Client: The target is a chemoreceptor zinc-binding domain-containing protein from Pseudomonadota.

Target sequence: MSGLSTSAMDKRPFKGKGGSEGMSQWVLEWQHRNARALERVVRDMEAVAQESKRMPGSQWYLYLHSRKDTGQRFLMWRSYGARKHVHVSWDRMKAMLERMDASAREHYEEVNLMAQLLNAKEKAARTALNLANALLEGSEE

Starting nanobody sequence: QLQLVESGGGLVQAGGSMRLSCAASRNIVIGETGWHRQAPGKQRELVAKIVLFSIDYADSVKGRFTISRDNTKNTVYLQMNSLKVEDTAVYYCAAALLTSGKTYWGQGTQVTVSS

Predicted structure:
Amino acid sequence: MSGLSTSAMDKRPFKGKGGSEGMSQWVLEWQHRNARALERVVRDMEAVAQESKRMPGSQWYLYLHSRKDTGQRFLMWRSYGARKHVHVSWDRMKAMLERMDASAREHYEEVNLMAQLLNAKEKAARTALNLANALLEGSEE
Amino acid sequence: QLQLVESGGGLVQAGGSMRLSCAASRNIVIGETGWHRQAPGKQRELVAKIVLFSIDYADSVKGRFTISRDNTKNTVYLQMNSLKVEDTAVYYCAAALLTSGKTYWGQGTQVTVSS
Repeated sequence: MSGLSTSAMDKRPFKGKGGSEGMSQWVLEWQHRNARALERVVRDMEAVAQESKRMPGSQWYLYLHSRKDTGQRFLMWRSYGARKHVHVSWDRMKAMLERMDASAREHYEEVNLMAQLLNAKEKAARTALNLANALLEGSEE
Repeated sequence: QLQLVESGGGLVQAGGSMRLSCAASRNIVIGETGWHRQAPGKQRELVAKIVLFSIDYADSVKGRFTISRDNTKNTVYLQMNSLKVEDTAVYYCAAALLTSGKTYWGQGTQVTVSS
């Protein structure tokens, strides 16, 4: 669970003038970094969703959802059903996973932790991107 | 619970190429997996690791080694090009589980680079 680096982000010089042009350059760079981070996280979310369809037992899979009002992307568990697939909470899955062998249960737990991490990373990157956008819009006024 | 089996090692001339494979007993795409090596008299060191799309290499192998994964075969590969005598070592596949922090290791495969 590693490999991401942010070491270069804080080295920008200040402009001597406190105008919007200098602030805009810093905010644009920050915006670009978070937009790229968001793209990478969503790509990882898609990979996890796809791989979850190979889980032991084939009862549950991760679905990559999008909130209509914010665009937020997040992974959530769904159950395969005879009539339709429905959301299932992790707490309910844990109880049902007790019926599976230990290896299968551990695999579900690993995938769930990764999904939680990716959901957190998406939210953080999206929040930063939204804030950067708001700063840029305000500086144009 | 997780078993890792390395293959592909052997003897190779300096400047040559070799591909190592690590077959896992279950899906490892989600977890952190990678390659370490241990030369005689030295400590085991990270060579390359992969989690989903994130890849990291030791400085000593950047540009010469490539880690990759075949998700349908639960297999991770290490393509080693432009091999040097200094690359001689036992190469180990490793996988780390998030839930326990536990690292699983293969038995190792010997890579010997001769001049």

Consultant: All structures and binding effects here are computed predictions, not measurements.

Client: The first trial is binder mutation G31→L in CDR1, where glycine has no steady target contact. Any binding benefit?

Consultant: Yes, a predicted benefit, making this the parent, the best design so far. Leucine only grazes target E110, but binder I30 now rests against E110, and binder F53 gains a backbone hydrogen bond with target D44. Some other contacts disappear. Replacing flexible glycine may help by shaping the loop.

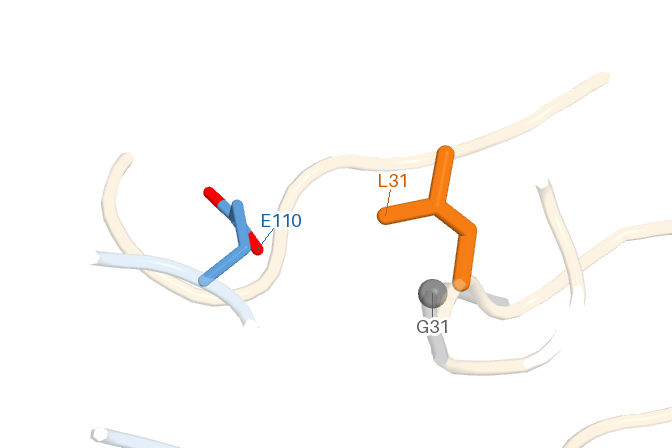
G31→L beside target E110, with the old residue gray, the new one orange and the target blue. Throughout, dashed lines are the polar contacts of just the one model drawn; the description keeps to bonds found in a majority of the models.

Client: In CDR2, L52 touches target D44, V48 and M114, while F53 lies against R43, D44 and A47. How does L52→T with F53→L affect binding strength?

Consultant: Predicted strength decreases, so the parent stays. The variant cannot be placed reliably on the target. Smaller side chains may sacrifice packing, but neither mutation can be blamed individually.

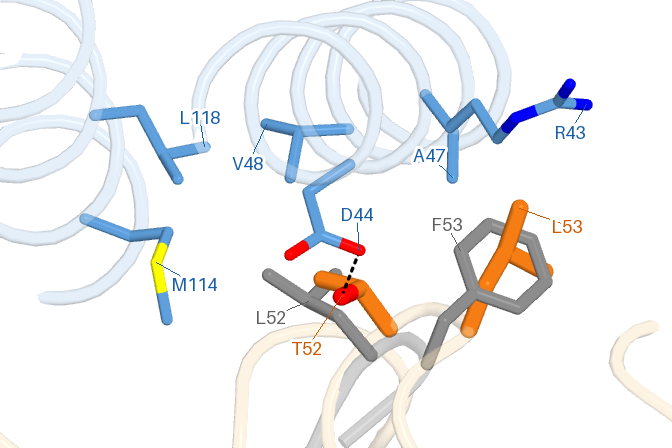
L52→T and F53→L with target R43, D44, A47, V48 and M114.

Client: I30 in CDR1 contacts target E110 and V111. Is I30→F likely to gain or lose affinity?

Consultant: Likely neither; predicted affinity holds, and the parent stays. The ring reaches target V48, E51, H107, V111 and M114, but binder N27 and F53 lose hydrogen bonds. Broader packing may just offset those losses.

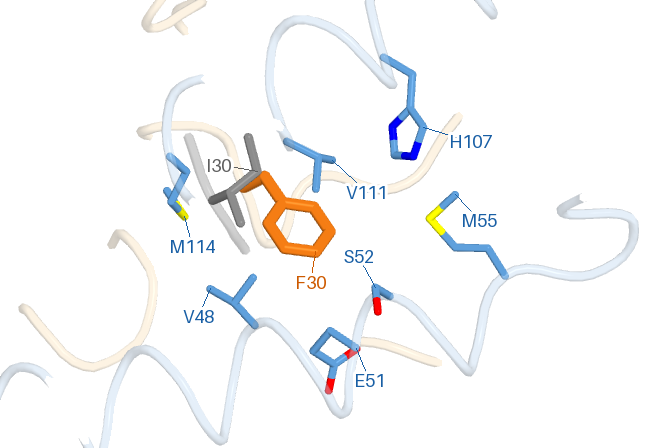
I30→F among target V48, E51, H107, V111 and M114.

Client: Any benefit from I30→D, replacing that same contact with target E110 and V111?

Consultant: None. It's a large predicted liability, with no dependable bound structure, so isoleucine remains. Aspartate probably suffers from bringing a negative charge next to both a glutamate and a nonpolar patch.

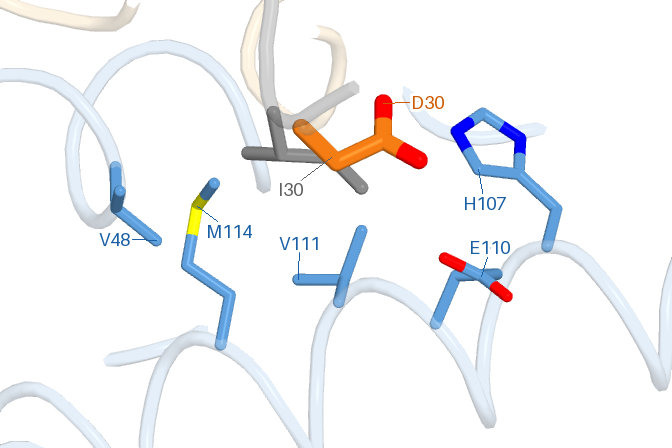
I30→D among target V48, H107, E110, V111 and M114.

Client: Binder V51 in CDR2 only brushes target M114. What is the impact of V51→E?

Consultant: Modelled binding strength decreases, so valine stays. Glutamate also just brushes M114, while binder F53 loses its backbone hydrogen bond with target D44. The charge may unsettle CDR2 against this acidic surface.

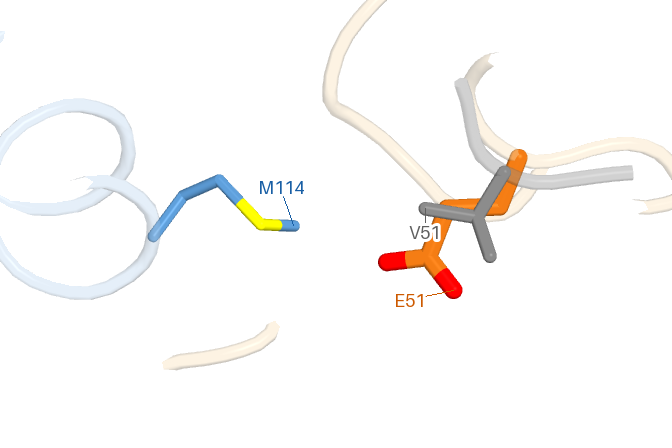
Binder V51→E beside target M114.

Client: V29 in CDR1 leans on target E51, and L52 on target D44, V48 and M114. Would V29→K with L52→M gain or lose affinity?

Consultant: It is expected to lose a great deal, and neither mutation is kept. No trustworthy pose emerges, so contacts cannot explain the loss or say which mutation causes it.

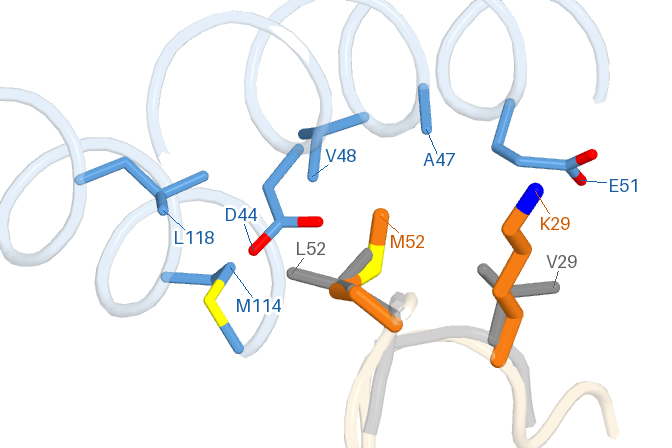
V29→K and L52→M with target D44, V48, E51 and M114.

Client: L97 in CDR3 lies against target E110. Does L97→G bring any benefit?

Consultant: None. It's a predicted liability and is dropped. Glycine scarcely reaches E110, and binder F53 loses its backbone bond with target D44. Removing the side chain probably costs packing and loosens the loop.

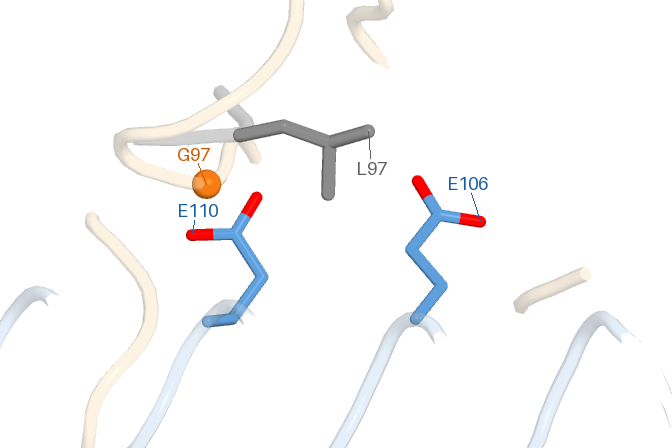
L97→G beside target E106 and E110.

Client: I30 touches target E110 and V111, and L97 also meets E110. What does I30→F with L97→R do to binding?

Consultant: Computed strength decreases, so the parent stays. Phenylalanine packs as before, and arginine forms salt bridges with target E106 and E110, but binder N27, F53 and T99 lose hydrogen bonds. Since I30→F alone is about neutral, arginine looks costly here, perhaps because it disturbs T99's backbone bond with E110.

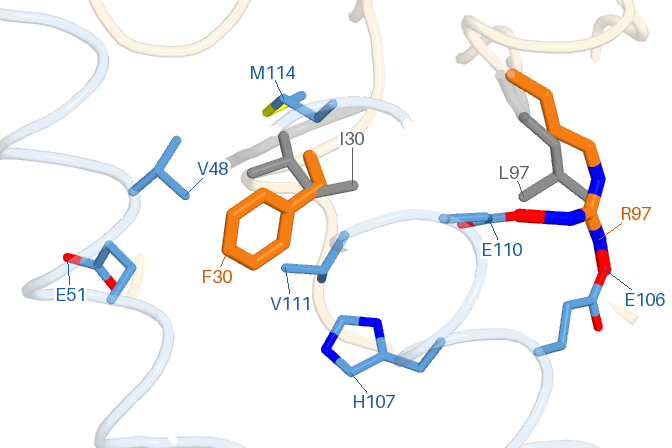
I30→F and L97→R with target V48, E106, H107, E110, V111 and M114.

Client: F53 covers target R43, D44 and A47, and its backbone bonds with D44. Is F53→T likely to gain or lose affinity?

Consultant: A gain is predicted, and this becomes the parent. Threonine keeps the backbone bond and adds a side-chain hydrogen bond to D44, while binder framework residue N71 gains one to target E51. A small hydroxyl-bearing residue seems to suit D44's carboxylate better than an aromatic ring does.

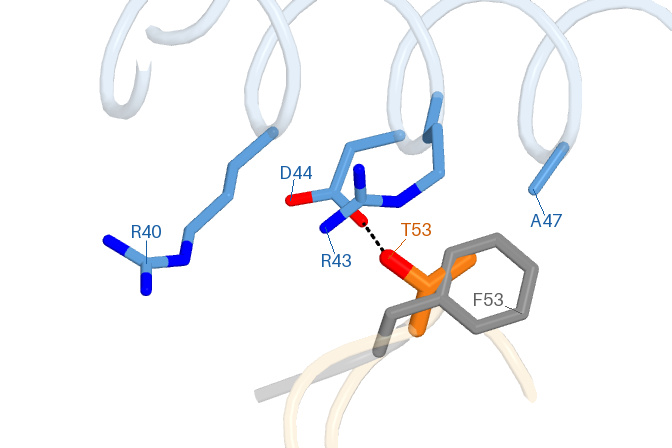
F53→T with target R40, R43, D44 and A47.

Client: L97 still rests on target E110. Any benefit from L97→M?

Consultant: No predicted benefit and no harm, so leucine stays. Methionine touches both E106 and E110 on the target. Either sizeable nonpolar side chain apparently supplies enough packing.

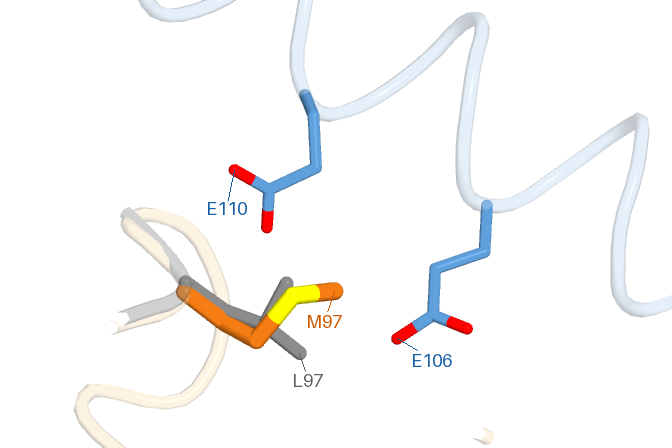
L97→M beside target E106 and E110.

Client: V29 sits against target E51. How does V29→A change binding strength?

Consultant: Predicted strength increases, giving a new parent. Alanine still touches E51, so the contacts don't explain the gain. A smaller side chain may simply fit the loop more easily.

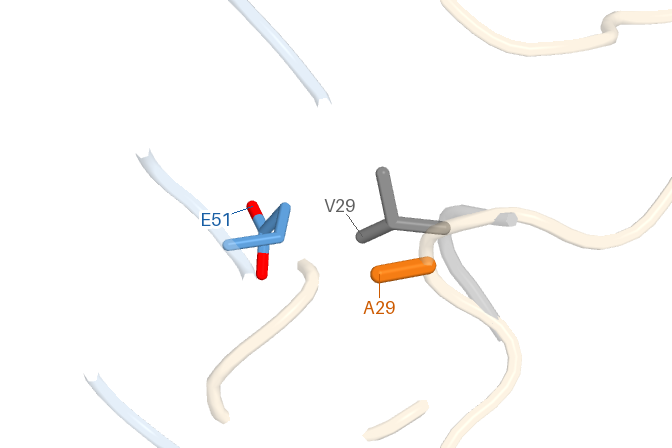
V29→A beside target E51.

Client: I30 meets target E110 and V111, while T53 now touches target R43 and hydrogen-bonds to D44. Would I30→F with T53→F gain or lose affinity?

Consultant: A large loss is predicted, so the parent stays. Binder F30 spreads across its earlier patch, but F53 touches only target A47. The D44 bonds vanish, as does binder N71's bond to target E51. The single mutations suggest that losing threonine matters more, though this trial doesn't separate the two.

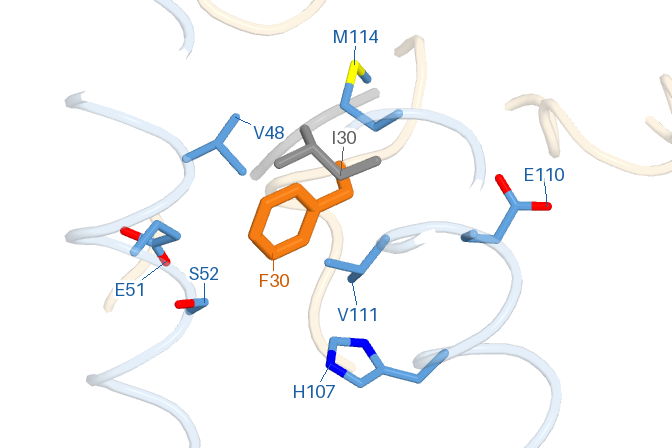
I30→F among target V48, E51, H107, E110, V111 and M114.

Client: Back in CDR3, L97 lies against target E110. Any binding benefit from L97→D?

Consultant: None. It's a predicted liability, so leucine stays. Aspartate sits close to the like charges of target E106 and E110. Binder R26 gains a salt bridge with E110, but binder L98 and T99 lose their hydrogen bonds to it, suggesting that repulsion displaces CDR3.

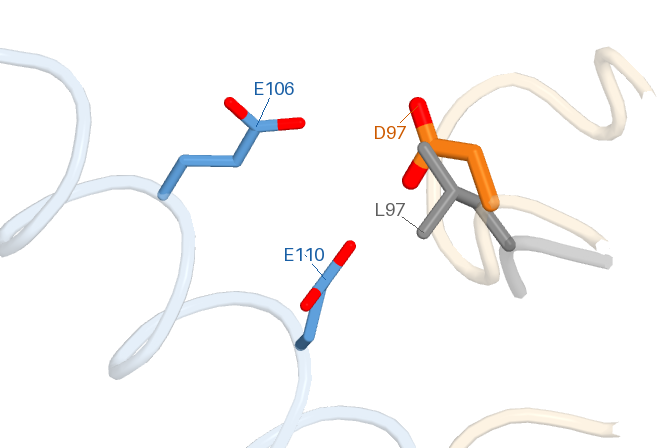
L97→D beside target E106 and E110.

Client: I30 still contacts target E110 and V111, while A96 in CDR3 has no steady partner. What is the impact of I30→V with A96→F?

Consultant: Modelled binding strength increases, and both mutations enter the parent. Valine keeps target E110 and V111 and adds M114, while phenylalanine only skims E110. A better CDR1 fit or a steadier CDR3 could be responsible, so neither mutation gets sole credit.

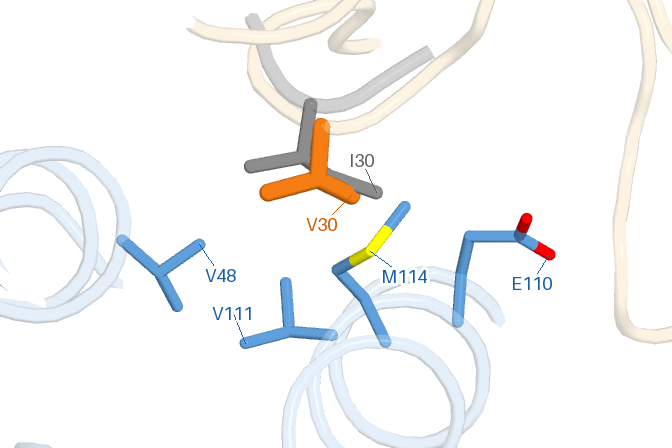
I30→V among target V48, E110, V111 and M114.

Client: A29 touches target E51, and T53 touches target R43 and bonds with D44. Is A29→V with T53→F likely to gain or lose affinity?

Consultant: It is expected to lose heavily, so the parent stays. Valine still meets E51. Phenylalanine lies against target R43 and A47 and keeps the backbone bond with D44, but cannot supply the hydroxyl bond. Each mutation reverses an earlier predicted gain, so both may contribute.

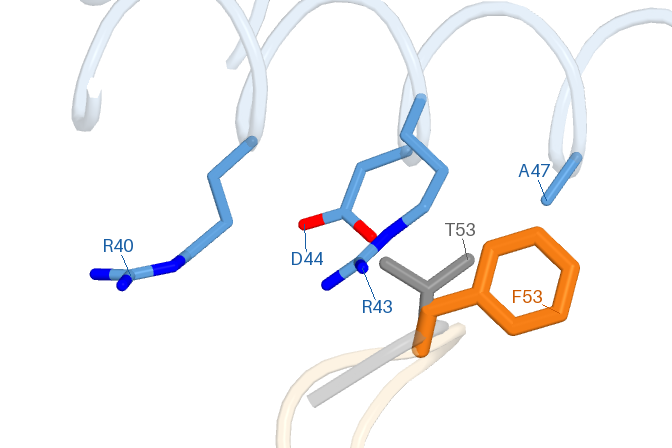
T53→F with target R40, R43, D44 and A47.

Client: Which design ranks highest overall?

Consultant: The one carrying V29→A, I30→V, G31→L, F53→T and A96→F. It is predicted to bind far better than the start, with a confidently modelled interface.

Its sequence: QLQLVESGGGLVQAGGSMRLSCAASRNIAVLETGWHRQAPGKQRELVAKIVLTSIDYADSVKGRFTISRDNTKNTVYLQMNSLKVEDTAVYYCAAFLLTSGKTYWGQGTQVTVSS

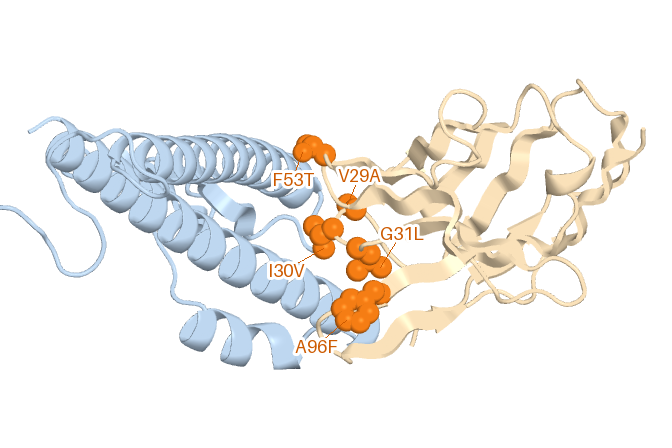
The final complex, with the target pale blue, the binder pale orange and the changed side chains as orange spheres.

Client: What does this target want from a binder?

Consultant: The predictions favor nonpolar packing on its helices, plus neutral hydrogen-bond donors for its acidic residues. In CDR1, that means alanine at 29, a hydrophobic residue at 30 against target V111 and M114, and leucine at 31. In CDR2, L52 covers target V48 and M114, while T53 bonds with target D44. Framework N71 bonds with target E51. In CDR3, leucine or methionine suits 97, beside L98 and T99, which hydrogen-bond to target E110. Binder F96 is supported only together with V30.

The predictions disfavor acidic residues at binder positions 30, 51 and 97, glycine and probably arginine at 97, and phenylalanine in place of T53. Extra contacts, even salt bridges, need not help when existing hydrogen bonds are lost.